Antibody Fv design against a peptidoglycan binding-like domain

The target was a peptidoglycan binding-like domain-containing protein from a Verrucomicrobiota bacterium.

Target sequence: MYGYDGLPPDQIIANVQYALQQLGYFSEAVDGVLGGVTRSAIEDYQVENNLPVTGAIDRPLLISLGFIR

Starting Fv, with heavy (HC) and light (LC) chains each numbered sequentially: VH: QVQLVQSGAEVKKPGASVKVSCKASGYTSSWDAIHWVRQAPGQGLEWMGTIIPFIGKTNYAQKFQGRVSMTRDTSTSTVYMELSSLRYEDTAVYYCARWDRLDLGPGTFKSTRALAYWGQGTLVTVSS VL: QSVLTQPASVSGSPGQSITISCTGTSSDVERYGPISWYQQHPGKAPKLMIYEDSKRPSGVSSRFSGSKSGNTASLTISGLQAEDEADYYCFSYIRGKYAVFGGGTKLTVL

All structures and binding effects described here were predicted by computation, and none was measured.

Step 1. The swaps HC R101->Q and HC R113->Q removed two positive charges from CDR-H3. HC R101 had only grazed target Y18, and HC R113 had rested against target G24. Predicted affinity rose, and the variant became the running best. HC Q101 lay against target Y18 and hydrogen-bonded to it, while HC Q113 met target Q21 and S27. Elsewhere, HC W31 gained a backbone hydrogen bond with target Q22 and LC P34 reached target S27, although HC F54 and LC R95 lost some packing. The shorter, neutral amides may have settled more easily against these uncharged residues, but neither swap could be credited alone.

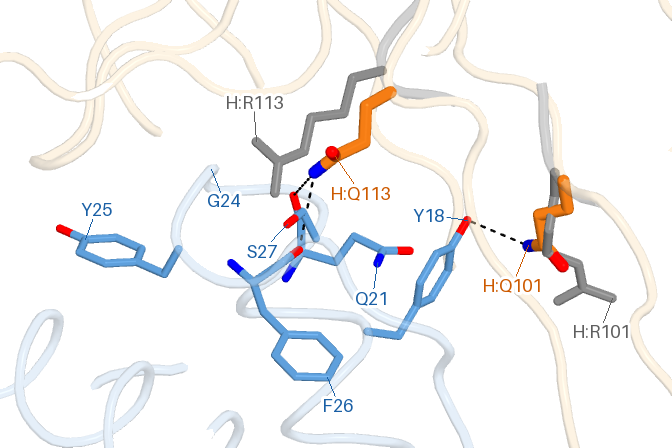
HC R101->Q and HC R113->Q near target Y18, Q21, G24 and S27, with old side chains in gray, new ones in orange and target residues in blue. In every panel, a dashed line is a polar contact in that particular model; the discussion ignores those that don't recur across predictions.

Step 2. HC S111->N and HC Q113->G were made together in CDR-H3. The serine had lightly touched target Y18 and Q21, and the glutamine had lain against target Q21 and S27. Computed binding went down sharply, so both swaps were dropped. HC N111 only brushed target Q21 and A29, and HC G113 hardly reached target Q21. Glycine removes a side chain and loosens the backbone, which may have cost the loop support that the asparagine did not replace.

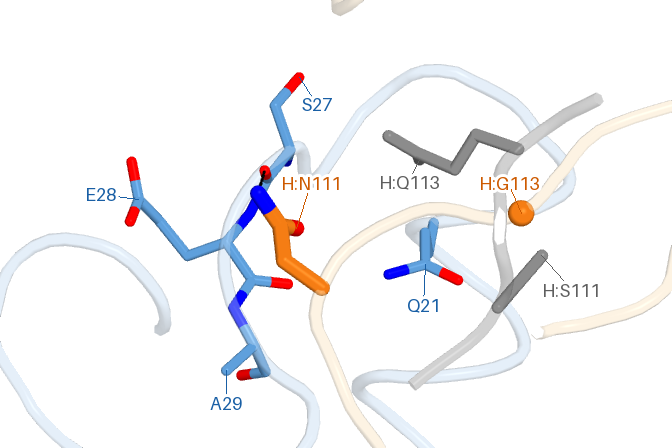
HC S111->N and HC Q113->G near target Q21, S27 and A29, with the old binder overlaid on the new pose.

Step 3. LC Y32->L replaced a CDR-L1 tyrosine that had no lasting contact with the target. The variant came out behind in the prediction and was set aside. The leucine made no steady contact either, but nearby LC P34 lost its hold on target S27. A small shift of the loop was possible, though the contacts offered no direct explanation.

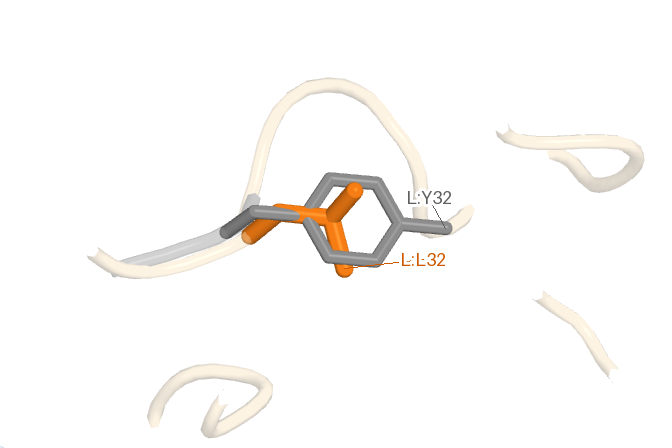
LC Y32->L, with no target residue close enough to be drawn.

Step 4. HC A33->L in CDR-H1 was paired with HC W99->T in CDR-H3. The alanine had sat against target Q22 and formed a backbone hydrogen bond with it, while the tryptophan had covered target Q21 and Q22. This design was expected to be a weaker binder, and the running best stood. HC L33 still touched target Q22 but lacked the backbone bond. HC T99 hydrogen-bonded to target Q22 without the ring's packing, and HC Q113 lost its contacts with target Q21 and S27. Moving bulk from one position to the other probably spoiled the fit around the target's two helical glutamines.

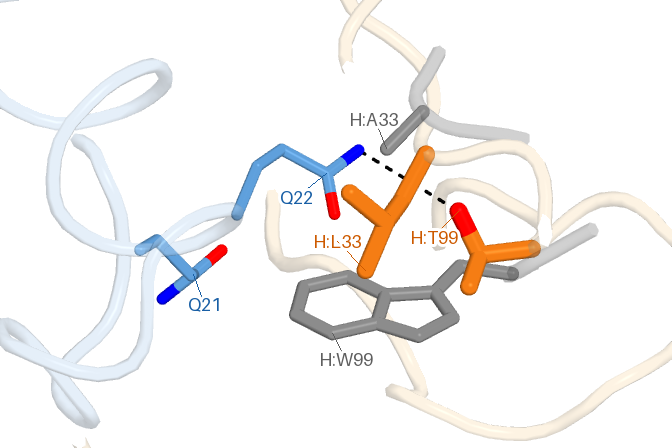
HC A33->L and HC W99->T beside target Q21 and Q22.

Step 5. HC F109->I and HC S111->N both lay in CDR-H3. The phenylalanine had spanned Y18 on the target's helix and V30 in a target loop, while the serine had made only glancing contact with target Y18 and Q21. Predicted affinity fell steeply, and the pair was discarded. HC N111 gained packing and a backbone hydrogen bond with target Q21, but HC I109 left target Y18 and scarcely met target V30. Isoleucine is hydrophobic but lacks the ring's reach and flat face, a plausible cause of the loss. The asparagine, also present in step 2, could have contributed.

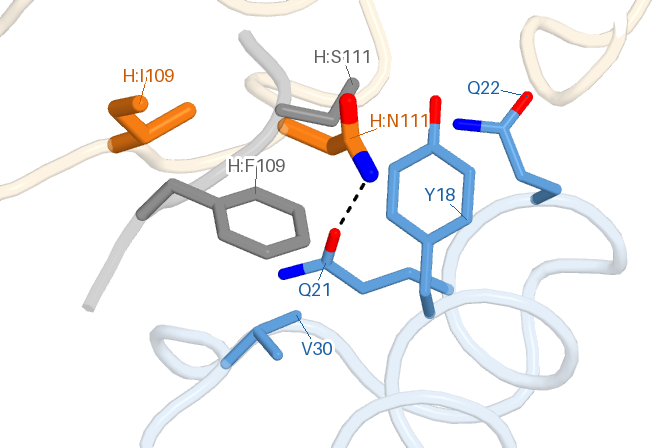
HC F109->I and HC S111->N near target Y18, Q21, Q22 and V30.

Step 6. The single swap HC W31->Y put a smaller aromatic residue in CDR-H1. The tryptophan had touched target N15, Y18 and F67 and made a backbone hydrogen bond with target Q22. The change was expected to reduce affinity greatly and was not kept. HC Y31 retained target Y18 and F67 but lost both N15 and the bond to Q22. In this setting the smaller ring apparently left part of the helix uncovered, and a new contact between HC I55 and target L65 did not make up for it.

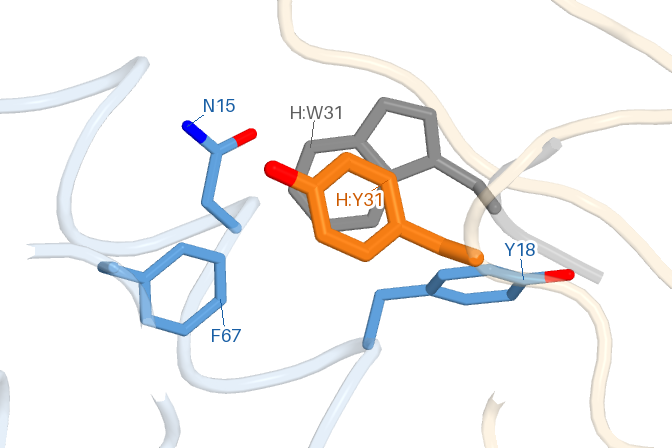
HC W31->Y beside target N15, Y18 and F67.

Step 7. HC I55->L in CDR-H2 accompanied HC S111->Q in CDR-H3. The isoleucine had rested on target G66 and F67, and the serine had skimmed target Y18 and Q21. Computed binding went down, leaving the running best unchanged. HC L55 kept the same partners, while HC Q111 lay against target Y18, Q21 and Q22, with a hydrogen bond to Y18 and a backbone one with Q21. These richer contacts did not explain the result. Burying a flexible, polar side chain can cost more than its bonds return, but the leucine might equally have been responsible.

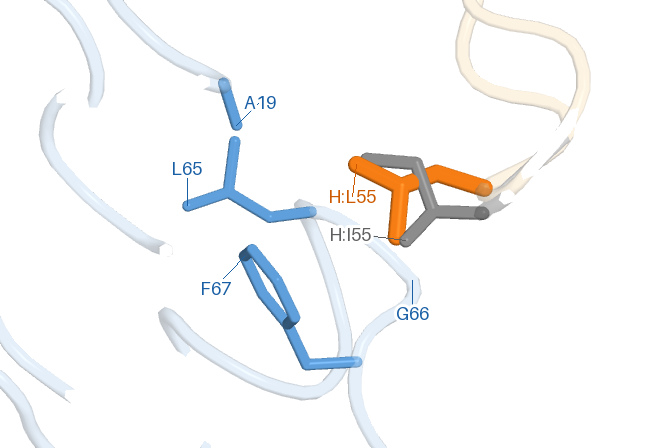
HC I55->L near target A19, L65, G66 and F67.

Step 8. HC G107->I in CDR-H3 was combined with LC P34->A in CDR-L1. The glycine had sat at the fringe of target V30 and D31, and the proline had leaned on target S27. The variant came out far behind in the prediction and was abandoned. It could not be placed on the target with confidence, so no new contacts could be assigned. Glycine permits turns that isoleucine resists, and proline stiffens a loop, so either swap might have altered the shape of the binding surface.

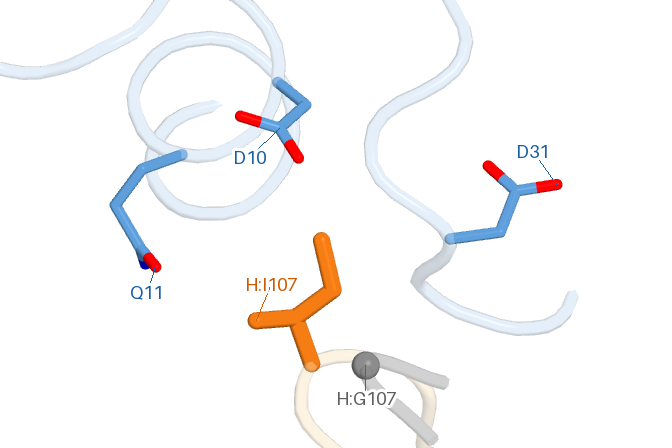
HC G107->I, with target D10, Q11 and D31 drawn.

Step 9. HC I52->L and HC N59->S changed CDR-H2. The isoleucine had fitted against target A19, Q22 and L23, and the asparagine had just reached target L23. The result was expected to be a much weaker binder and was not carried forward. HC L52 kept target Q22 and L23 but lost A19, HC S59 made no steady contact, and LC K97 came away from target E48. Leucine branches farther from the backbone than isoleucine and may have matched the helix less well, although the shortening at HC 59 could also have mattered.

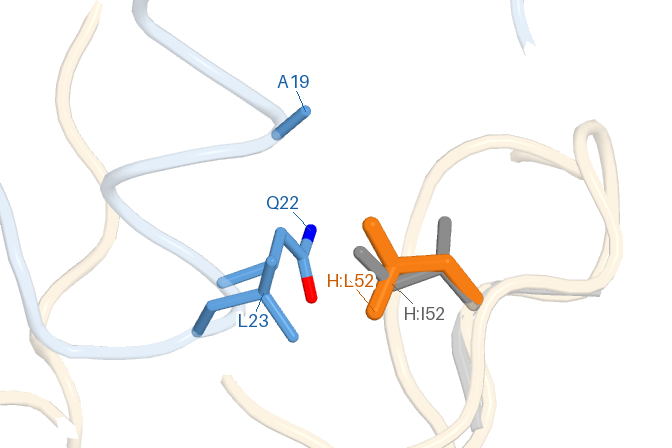
HC I52->L against target A19, Q22 and L23.

Step 10. HC W31->Y returned, this time with HC S111->V. As before, the tryptophan had contacted target N15, Y18, Q22 and F67, whereas the serine had been at the edge of target Y18 and Q21. Predicted affinity rose, and this design became the running best. HC V111 nestled against target Y18 and Q21 and formed a backbone hydrogen bond with Q21. HC Y31 kept only target Y18, but HC F54 took up N15 and Y18, and HC D32 bonded to target Q22. Since the tyrosine alone had fared badly in step 6, the valine made the difference in this background. Its compact, nonpolar side chain probably filled space beside the target's ring without burying a polar group.

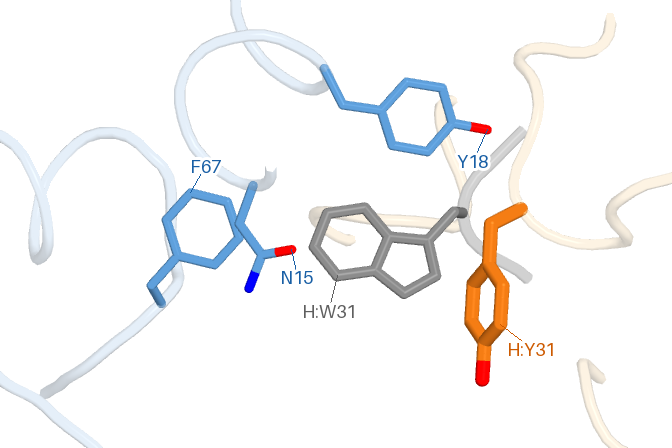
HC W31->Y, shown with target N15, Y18 and F67.

Step 11. HC Q101->R restored the original CDR-H3 residue at a position where the glutamine now only grazed target Y18. The swap was expected to enhance affinity and was adopted into the running best. HC R101 hydrogen-bonded to target Y18, and HC Y31 gained a backbone bond with target Q22 as HC D32 gave up its own bond to that residue. Arginine had hardly touched the target tyrosine in the starting design, so its long reach seemed to become useful only after the surroundings had changed.

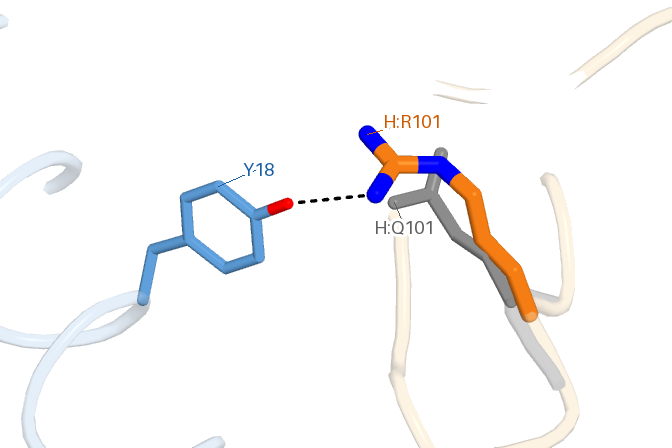
HC Q101->R beside target Y18.

Step 12. HC R101->Y placed an aromatic ring where the arginine had bonded to target Y18. Computed binding went down by a wide margin, and the arginine stayed. HC Y101 hydrogen-bonded to target Q22 instead. HC F109 lost its packing against target Y18 and V30, and HC Y31 lost its backbone bond with target Q22. The rigid ring probably disturbed the arrangement around target Y18, at a cost that a new salt bridge between LC R31 and target E48 did not offset.

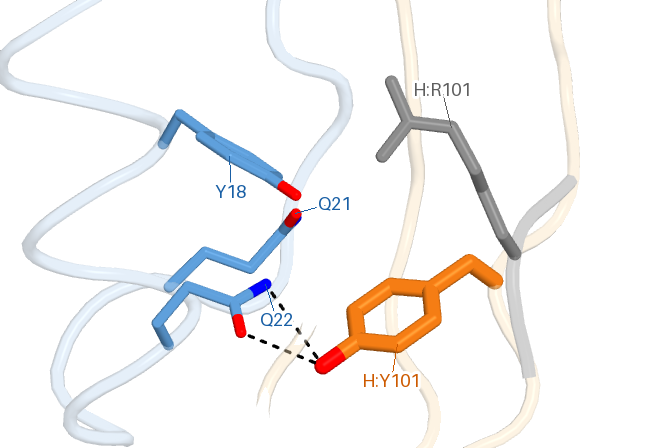
HC R101->Y near target Y18, Q21 and Q22.

Step 13. LC Y32->L was tried on the newer running best, where the tyrosine again had no stable contact with the target. Predicted affinity was essentially unchanged, and the swap was not retained. The leucine also stayed clear of the target, while HC K57 picked up target L65. The loss in step 3 thus appeared to depend on that earlier background.

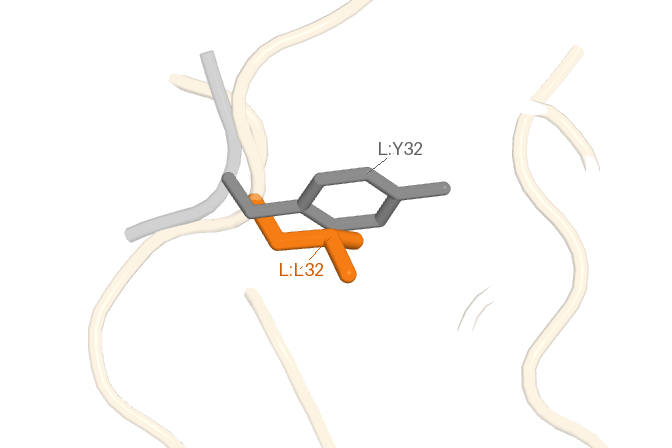
LC Y32->L, with no target residue within drawing range.

Step 14. HC R101->Y was joined by HC F109->W. The arginine had bonded to target Y18, and the phenylalanine had lain across target Y18 and V30, with a hydrogen bond between its backbone and that of V30. The pair came out well behind in the prediction, a large loss that left the running best in place. HC Y101 had no steady partner, and HC W109 only brushed target E28 and A29. The larger ring may not have fitted the phenylalanine's site, but the tyrosine alone had already caused a large drop in step 12, so the tryptophan's share was uncertain.

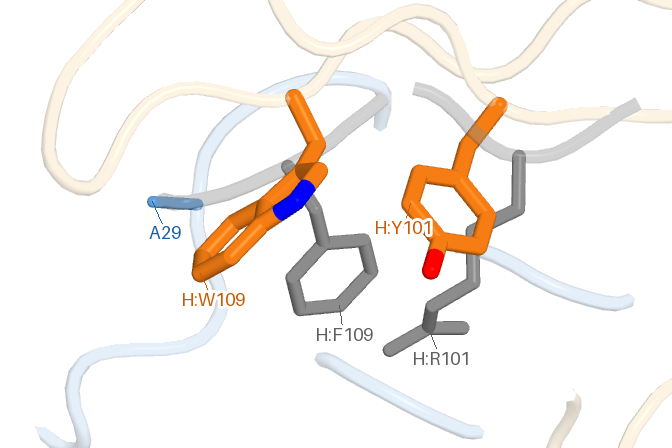
HC F109->W and HC R101->Y near target A29, with the old binder overlaid on the new pose.

Step 15. HC D32->N in CDR-H1 was made with HC V111->A. The aspartate had held target Y18 through both a side-chain and a backbone hydrogen bond, and the valine had sat against target Y18 and Q21. Predicted affinity fell markedly, and neither swap was kept. HC N32 lost the backbone bond, while HC A111 kept its packing and backbone bond with target Q21 but no longer reached Y18. HC F54 also withdrew from target N15, Y18 and A19. A neutral amide is a weaker hydrogen-bond acceptor than a carboxylate, and alanine fills less space than valine, so both may have loosened the hold on target Y18.

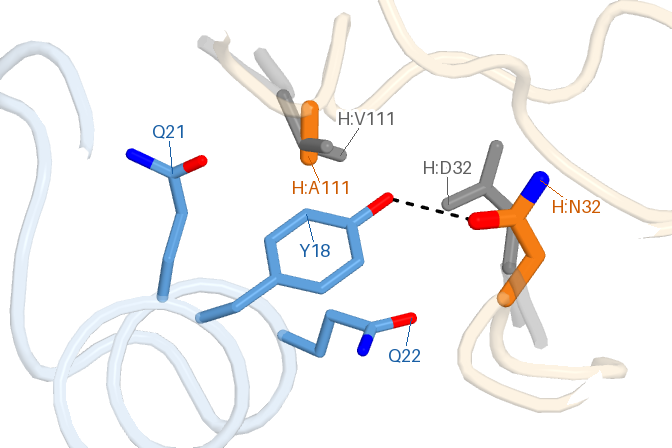
HC D32->N and HC V111->A near target Y18, Q21 and Q22.

Step 16. LC Y32->L and LC G33->D altered adjacent CDR-L1 residues, neither of which had consistently touched the target. Computed binding stayed about level, and the running best was retained. The new residues made no lasting contacts either, so the added negative charge apparently had no partner to attract or repel.

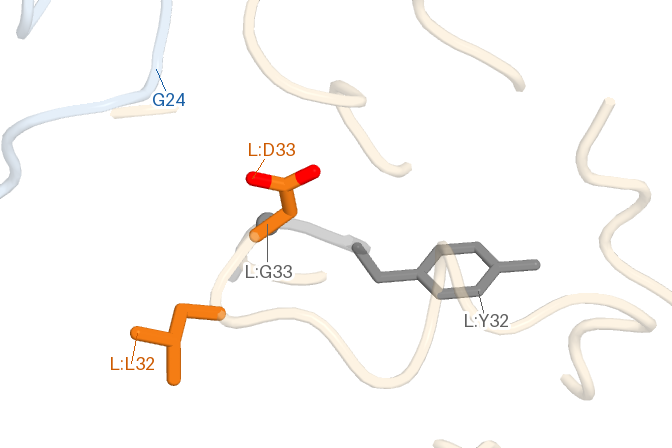
LC Y32->L and LC G33->D, with target G24 drawn.

Step 17. LC E30->G was paired with LC Y32->L, again at CDR-L1 positions without steady target contacts. The variant came out roughly even in the prediction and was not adopted. Both new residues remained off the interface, and HC K57 met target L65 as in step 13. Removing a negative charge here seemed to matter as little as adding one nearby.

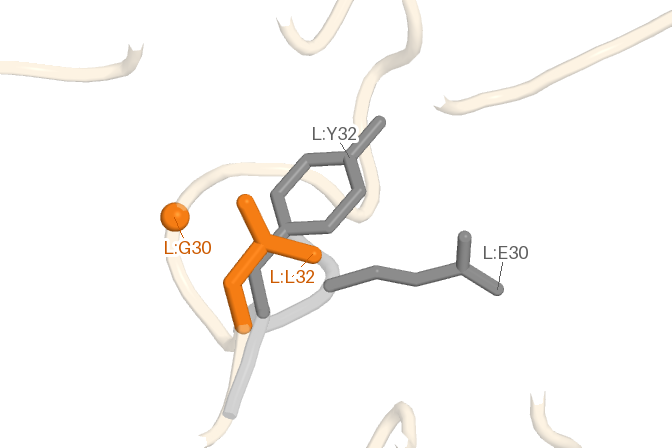
LC E30->G and LC Y32->L, with the old binder overlaid on the new pose and no target residue close enough to be drawn.

The best design overall was the one from step 11. It differed from the start by HC W31->Y, HC S111->V and HC R113->Q, had a confidently modelled interface, and was expected to be a much stronger binder.

Final sequence: VH: QVQLVQSGAEVKKPGASVKVSCKASGYTSSYDAIHWVRQAPGQGLEWMGTIIPFIGKTNYAQKFQGRVSMTRDTSTSTVYMELSSLRYEDTAVYYCARWDRLDLGPGTFKVTQALAYWGQGTLVTVSS VL: QSVLTQPASVSGSPGQSITISCTGTSSDVERYGPISWYQQHPGKAPKLMIYEDSKRPSGVSSRFSGSKSGNTASLTISGLQAEDEADYYCFSYIRGKYAVFGGGTKLTVL

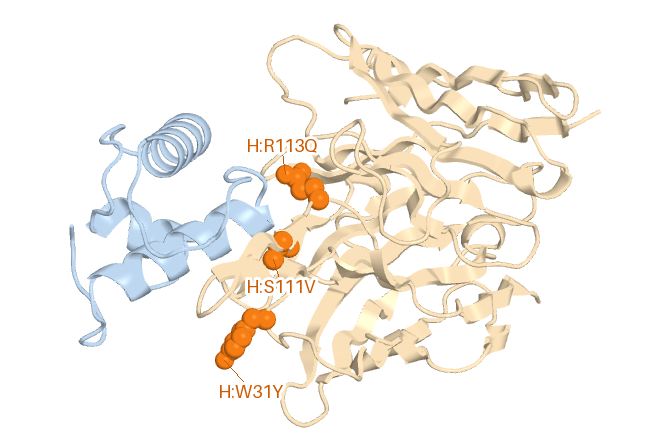
The whole final complex, with the target in pale blue, the binder in pale orange and the side chains that differ from the start as orange spheres.

The predictions favored a binder that enclosed target Y18 and followed its helix through Q21, Q22 and L23. Around target Y18 they favored a compact hydrophobic valine at HC 111, a phenylalanine at HC 109 that also reached target V30, and hydrogen bonds from aspartate at HC 32 and arginine at HC 101. HC 31 carried an aromatic ring, with tyrosine favored only in the company of the valine. HC I52, F54 and I55 supplied nonpolar cover for target A19, L23 and F67, and the small HC A33 made a backbone bond with target Q22. Glutamine at HC 113 was retained, though it was never tested alone and had no steady contact in the final model.

On the light chain, LC Y93 lay against target L23 and G24, LC G96 bonded to the backbone of target L23, and LC R95 formed salt bridges with target D44 and E48. None of these three was varied, so their value was inferred from the structures alone.

The predictions disfavored tyrosine at HC 101, and tyrosine at HC 31 while HC 111 was still serine. They also went against paired swaps that replaced HC F109, put an amide or alanine at HC 111, reshaped HC A33, I52 or W99, or removed the loop residues HC G107 and LC P34, although individual blame could not be assigned. Swaps at LC 30, 32 and 33, which lay off the interface, brought no predicted gain.